Nanobody substitutions against a Bacteroidota tautomerase

The surface this nanobody covers on its target, a tautomerase from Bacteroidota, is formed by two helical stretches, with leucines and alanines set among polar and charged side chains. Everything said here about structure and binding comes from computed predictions, not measurements.

Target sequence: MPYIQLEVRNHYPIETKKALAKAIGKAYAEIMEADIRRITVTIRELGDGSIWRCSEDEPWPAAIMMCDIRSGRPESMREELSKALVLLCNTHLELAVNELNIEFTQHSGDEMYHQWLGRLSDDWKPGGN

Starting nanobody: QVQLVESGGGLVQAGGSLKVSCAASGRTDRFVIEAWFRQAPGKEREFVSGIIMKIVPVYADSVKGRFTISRDNTKNTVSLQMDSLKPEDTAVYYCAAVELPMGSTTSAEAYQYWGQGTQVTVSS

A model of the two together, with the target as the first chain:
Amino acid sequence: MPYIQLEVRNHYPIETKKALAKAIGKAYAEIMEADIRRITVTIRELGDGSIWRCSEDEPWPAAIMMCDIRSGRPESMREELSKALVLLCNTHLELAVNELNIEFTQHSGDEMYHQWLGRLSDDWKPGGN
Amino acid sequence: QVQLVESGGGLVQAGGSLKVSCAASGRTDRFVIEAWFRQAPGKEREFVSGIIMKIVPVYADSVKGRFTISRDNTKNTVSLQMDSLKPEDTAVYYCAAVELPMGSTTSAEAYQYWGQGTQVTVSS
């Protein structure tokens, strides 16, 4: 099951977070060729002082997104998704384009229980779920 | 040369519907956002709706539930279906696009390409 974890400093209205989650789900499903019903998004509002980007001088506040996905998608799909996610966070949360870092963690399909199949999954393949 | 051409503006009564369209020509494959802005007399251009990465629609709060943006990828056309129109929707509607946005994507300053605008007038 694709899992997208967004960690941000600020707090947002519920309707803003719901709209962002909907937008992320649509972008992921289209770009990554996935069933939107299997996508889970978390938005972790950490608060002032709880997330920092380090520097040679003072650290400064930033945001990070972790995308935990099955292995098998080519680099081009992950790159296109990343571009969409940056723009969605800018549009919905007013995060500057350079404020958000995006990380992918990929695992084999057998590290995921697939509830619809009732078994551990296979790796992702074109046309698969 | 990129060109954006709006069409479909006109006069409509309050509660009515109207569809505006934006045909894009030239090198359009690099657009990351295609958007509609509007400008009422004496006001600044304000964001109405956009499509991010040719996939995801977004809407300003003032039009959510009444306006629907869509894209025809074959014709490179972005359309805005406007339902339940109000007099406060009266404005010149502009199509805009950007390849590399600088700053806020809901700000007109982020957009590189602009159409000439189409007038939408909603009468009481």

Numbering runs sequentially along each chain, without an antibody scheme. The binder's CDR2 spans both helices, while CDR1 and CDR3 meet the one carrying target L87. Each mutant is compared with the template, the best design so far, and every substitution is in the binder.

1. I52Y/I55E/T106R scores far below the starting design. I52 normally rests on target L87, L88 and T91, and I55 on K26, E30 and I31; T106 only grazes T91. The mutant has no reliable pose. Tyrosine may crowd the leucines, and glutamate may be repelled by target E30.

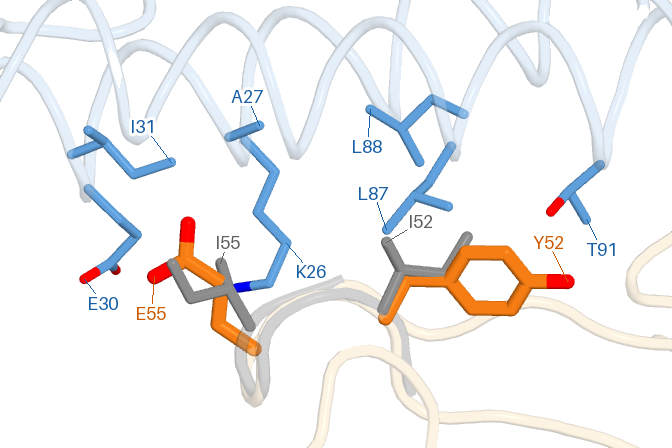
I52Y and I55E overlaid on the template's pose near target E30, L87 and L88, with old side chains gray, new ones orange and target residues blue. The close-ups each come from a single predicted structure, whose polar contacts are dashed; the description keeps to bonds found in a majority of the models.

2. With I52W/V56W, computed binding drops sharply. Both original side chains touch target L88, and V56 also meets A23 and A27. No convincing complex forms, plausibly because two indole rings cannot fit where compact side chains lie against the helices.

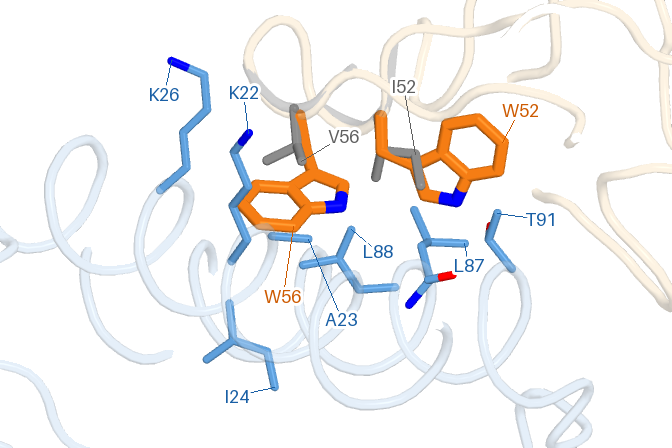
I52W and V56W overlaid on the template's pose near target A23, L87 and L88.

3. V32F/I55E is strongly disfavored by the calculation, and its placement is uncertain. A ring replaces the CDR1 valine on target L87, and a negative charge again arrives beside target E30. Either could be responsible.

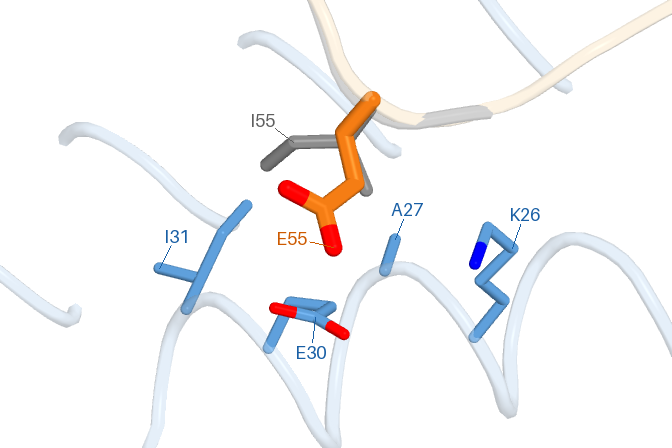
I55E overlaid on the template's pose near target K26, E30 and I31.

4. For I33L/S104D, the modelled interface deteriorates badly, leaving no dependable pose. I33 lies against target L87, while S104 only brushes N90. Leucine keeps the nonpolar character but moves the branch point, so shape may matter, or the new aspartate may be the problem.

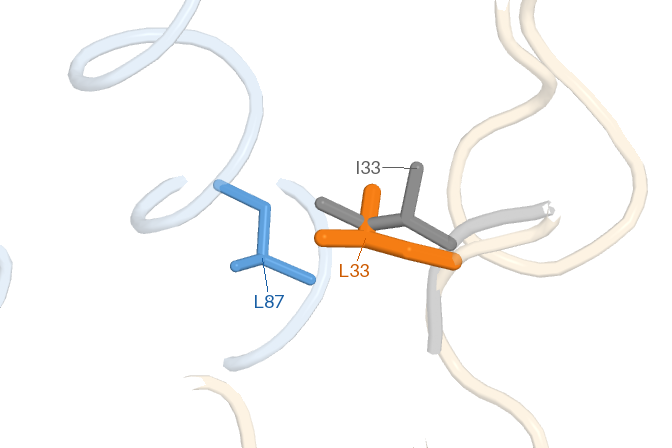
I33L beside target L87.

5. I33V/T106P makes the modelled interaction much weaker, with no settled binding mode. Valine shortens the side chain reaching target L87. Proline could distort CDR3 immediately after binder T105, which hydrogen-bonds to target N90 and T91.

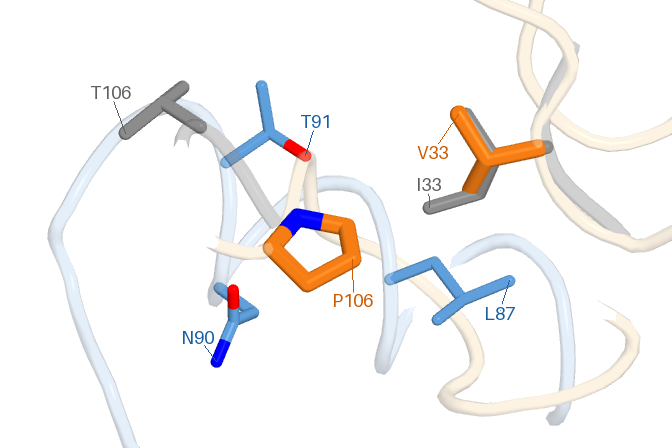
I33V and T106P overlaid on the template's pose near target L87, N90 and T91.

6. I55A/T105V falls far below the template in the calculation, which cannot place it with confidence. Alanine removes most of the side chain covering target E30 and I31. Valine mimics threonine's shape but lacks the hydroxyl for bonding to target N90 and T91.

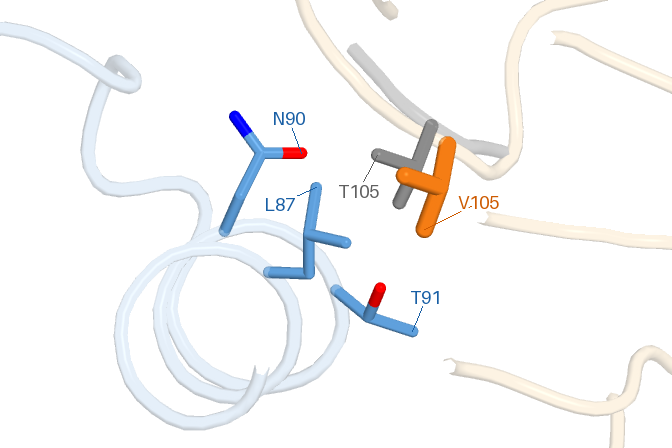
T105V overlaid on the template's pose near target L87, N90 and T91.

7. Computed binding goes down steeply with V56A/P57V. In the template, V56 sits against target A23, A27 and L88, and P57 against K26. The mutant's pose is unresolved; less nonpolar surface and a less rigid CDR2 are both possible causes.

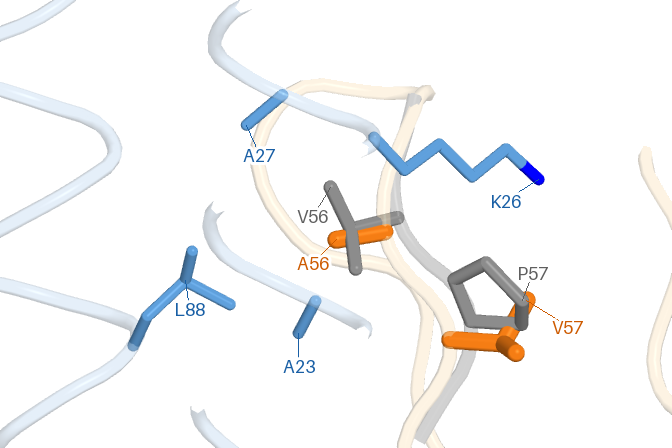
V56A and P57V beside target A23, K26, A27 and L88.

8. P101Y/T105S is heavily disfavored, with no trustworthy model of the complex. Tyrosine puts a large ring where proline meets target L87. Serine retains a hydroxyl for target N90 and T91 but loses the methyl that may help position it.

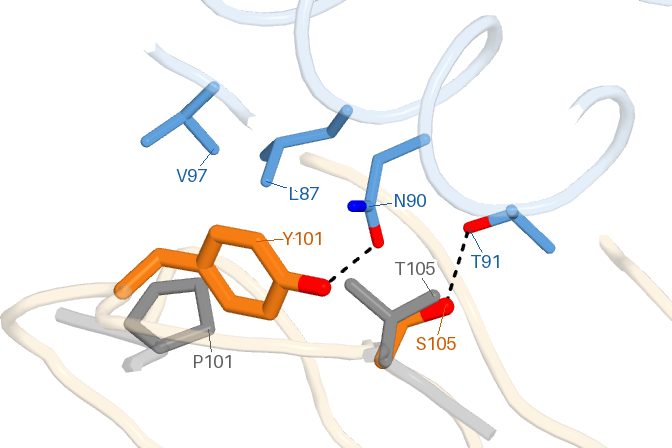
P101Y and T105S beside target L87, N90, T91 and V97.

9. I52V/P101V scores above the starting design and becomes the template. V52 keeps target L87 and L88 but lets go of T91, and V101 takes over proline's contact with L87. Binder V56 now also reaches target K26. Compact branched side chains may let the loops settle better, though neither substitution can be credited alone.

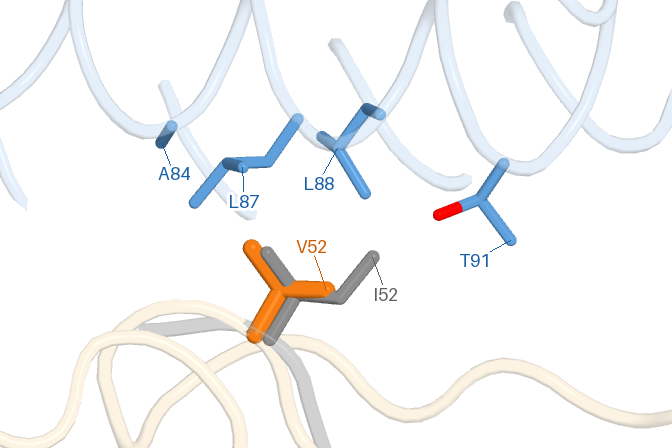
I52V beside target A84, L87, L88 and T91.

10. With V32L/T105L, the modelled interaction weakens greatly. L32 still touches target L87, and binder M53 gains target E80. L105 keeps its packing and backbone hydrogen bond with target N90, but the side-chain bonds to N90 and T91 disappear, a likely contributor to the loss.

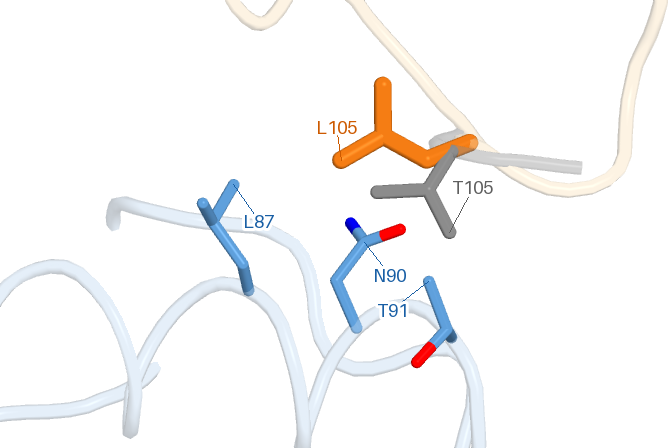
T105L beside target L87, N90 and T91.

11. V52Y/V58H scores far below the template and lacks a credible pose. An aromatic ring again confronts target L87 and L88, while a larger, polar histidine replaces the valine on target T91 and H92. Crowding is a reasonable guess at either site.

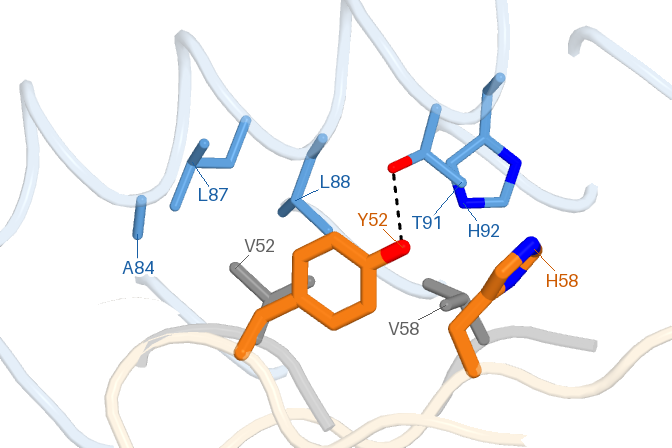
V52Y and V58H beside target L87, L88, T91 and H92.

12. V101T/S104Y sends computed binding sharply down. Position 101 leaves target L87 and merely skims V97, while Y104 trades serine's faint touch on N90 for packing against E94 and A96. Those new contacts do not rescue the mutant, and a hydroxyl probably suits the leucine surface poorly.

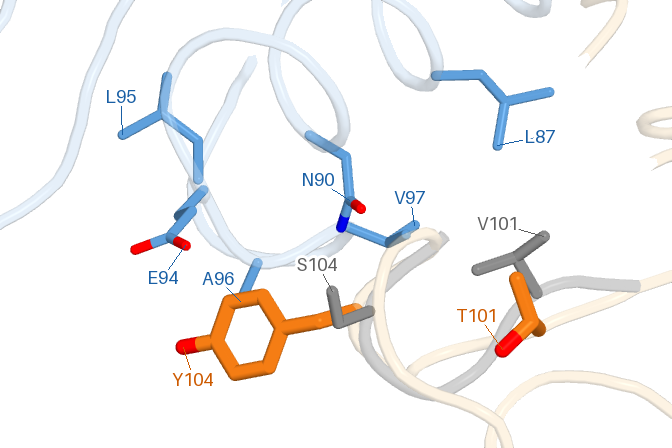
V101T and S104Y beside target L87, E94, A96 and V97.

13. The modelled interface improves with I55V/V58I, which is carried forward. V55 holds target E30 and I31 but releases K26; I58 holds T91 but releases H92. Elsewhere in the binder, V52 gains target A84, T105 gains L87, and M53 exchanges L87 for E80. The benefit may come from this wider repacking.

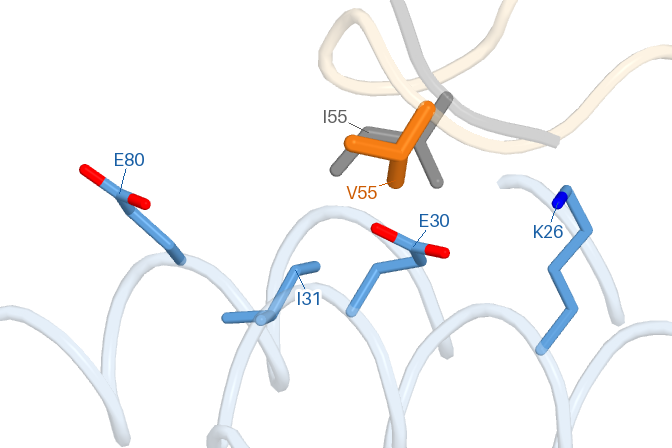
I55V beside target K26, E30, I31 and E80.

14. S104H/T105V is strongly disfavored by the calculation. H104 packs against target N90 and E94 and hydrogen-bonds to the N90 backbone. V105 preserves threonine's packing and backbone bond, yet loses the side-chain bonds to target N90 and T91. Suspicion again falls on the missing hydroxyl, although histidine may contribute.

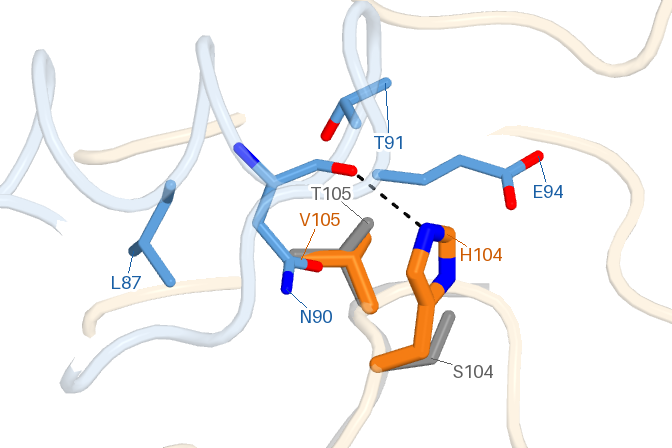
S104H and T105V beside target N90, T91 and E94.

15. Computed binding goes up with M102E/A110S/Q112K, giving the next template. E102, like the methionine it replaces, scarcely reaches target V97. Positions 110 and 112 make no lasting contact before or after, so the contacts of these CDR3 residues do not explain the gain.

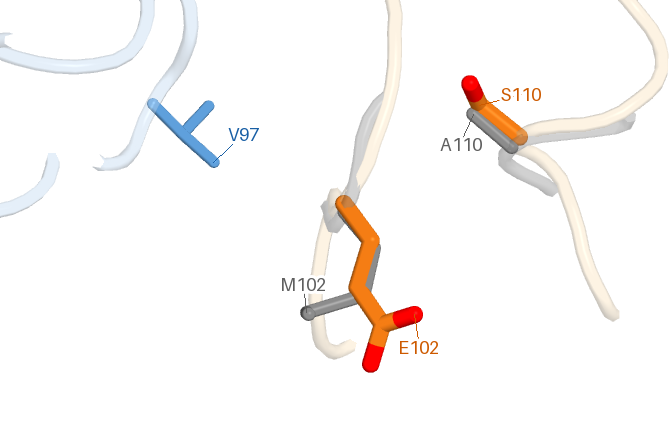
M102E and A110S, shown with target V97.

16. V56A/T105D makes the modelled interaction far weaker, and no reliable pose remains. Alanine shrinks a side chain that touches target A23, K26, A27 and L88. Aspartate can accept hydrogen bonds, but it cannot donate as threonine does, and it brings charge next to target L87.

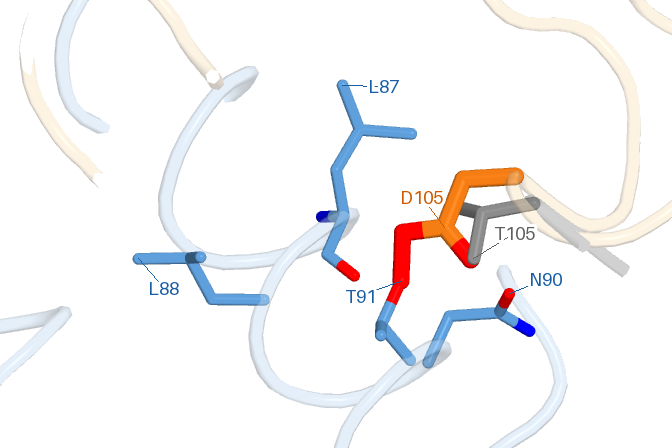
T105D beside target L87, L88, N90 and T91.

17. With V52A/I58H, the modelled interface deteriorates severely and the binder's position becomes uncertain. Alanine may be too short to cover target A84, L87 and L88 as valine does. Histidine on target T91 is an equally plausible culprit.

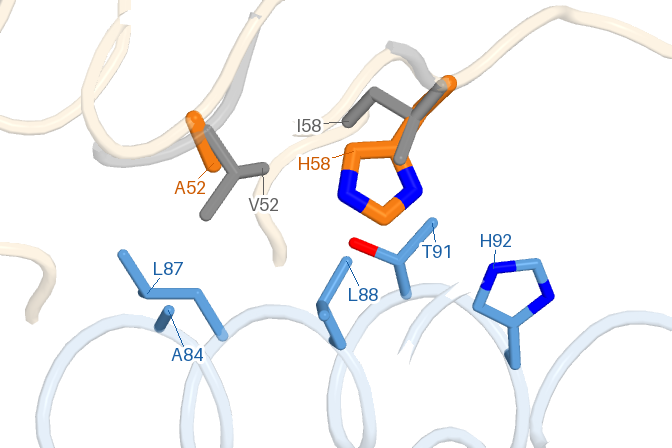
V52A and I58H overlaid on the template's pose near target L87, L88 and T91.

18. I58F/S104A/T105Y scores far below the template, without a well-defined complex. Two bulky rings replace branched side chains that both contact target T91, and position 104 loses its hydroxyl. Tyrosine's own hydroxyl probably lies too far out to reproduce threonine's bond.

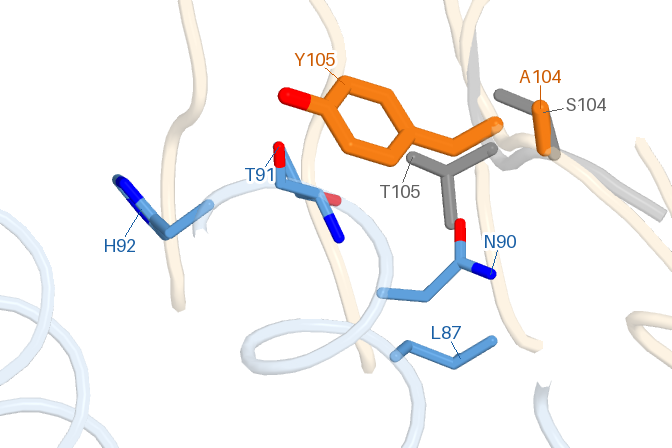
S104A and T105Y overlaid on the template's pose near target L87, N90 and T91.

The best design overall is mutant 15, carrying I52V/I55V/V58I/P101V/M102E/A110S/Q112K. It scores far above the starting nanobody, and its interface is predicted with confidence.

Final sequence: QVQLVESGGGLVQAGGSLKVSCAASGRTDRFVIEAWFRQAPGKEREFVSGIVMKVVPIYADSVKGRFTISRDNTKNTVSLQMDSLKPEDTAVYYCAAVELVEGSTTSAESYKYWGQGTQVTVSS

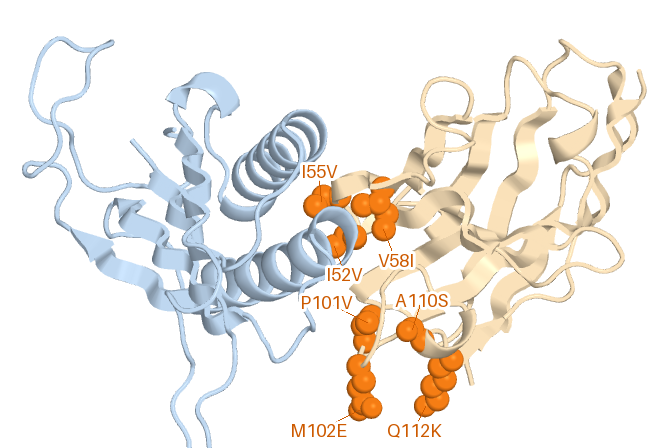
The final complex, with the target pale blue, the binder pale orange and side chains that differ from the start as orange spheres.

So what does this target want? Every substitution comes with at least one other, so the preferences at single positions are inferences. The predictions favor compact, branched, nonpolar side chains around target L87 and L88: binder V32, I33 and V101 on L87, V52 on both leucines, and V56 bridging from L88 to A23 and A27. Around them, binder V55 covers target E30 and I31, P57 meets K26, I58 rests on T91, and M53 lies along E80, K83 and A84.

At the polar edge, the predictions favor threonine at binder position 105. In the final model, its hydroxyl bonds to target T91, while its backbone and that of binder G103 bond to target N90. Every mutant replacing this threonine scores far lower.

The calculations disfavor mutants with aromatic rings at binder positions 32, 52, 56, 58 or 101, alanine at 52, 55 or 56, glutamate at 55, or threonine at 101. They accommodate new charges at 102 and 112, which have little or no target contact, and otherwise favor small adjustments of shape that keep the nonpolar surface and T105 intact.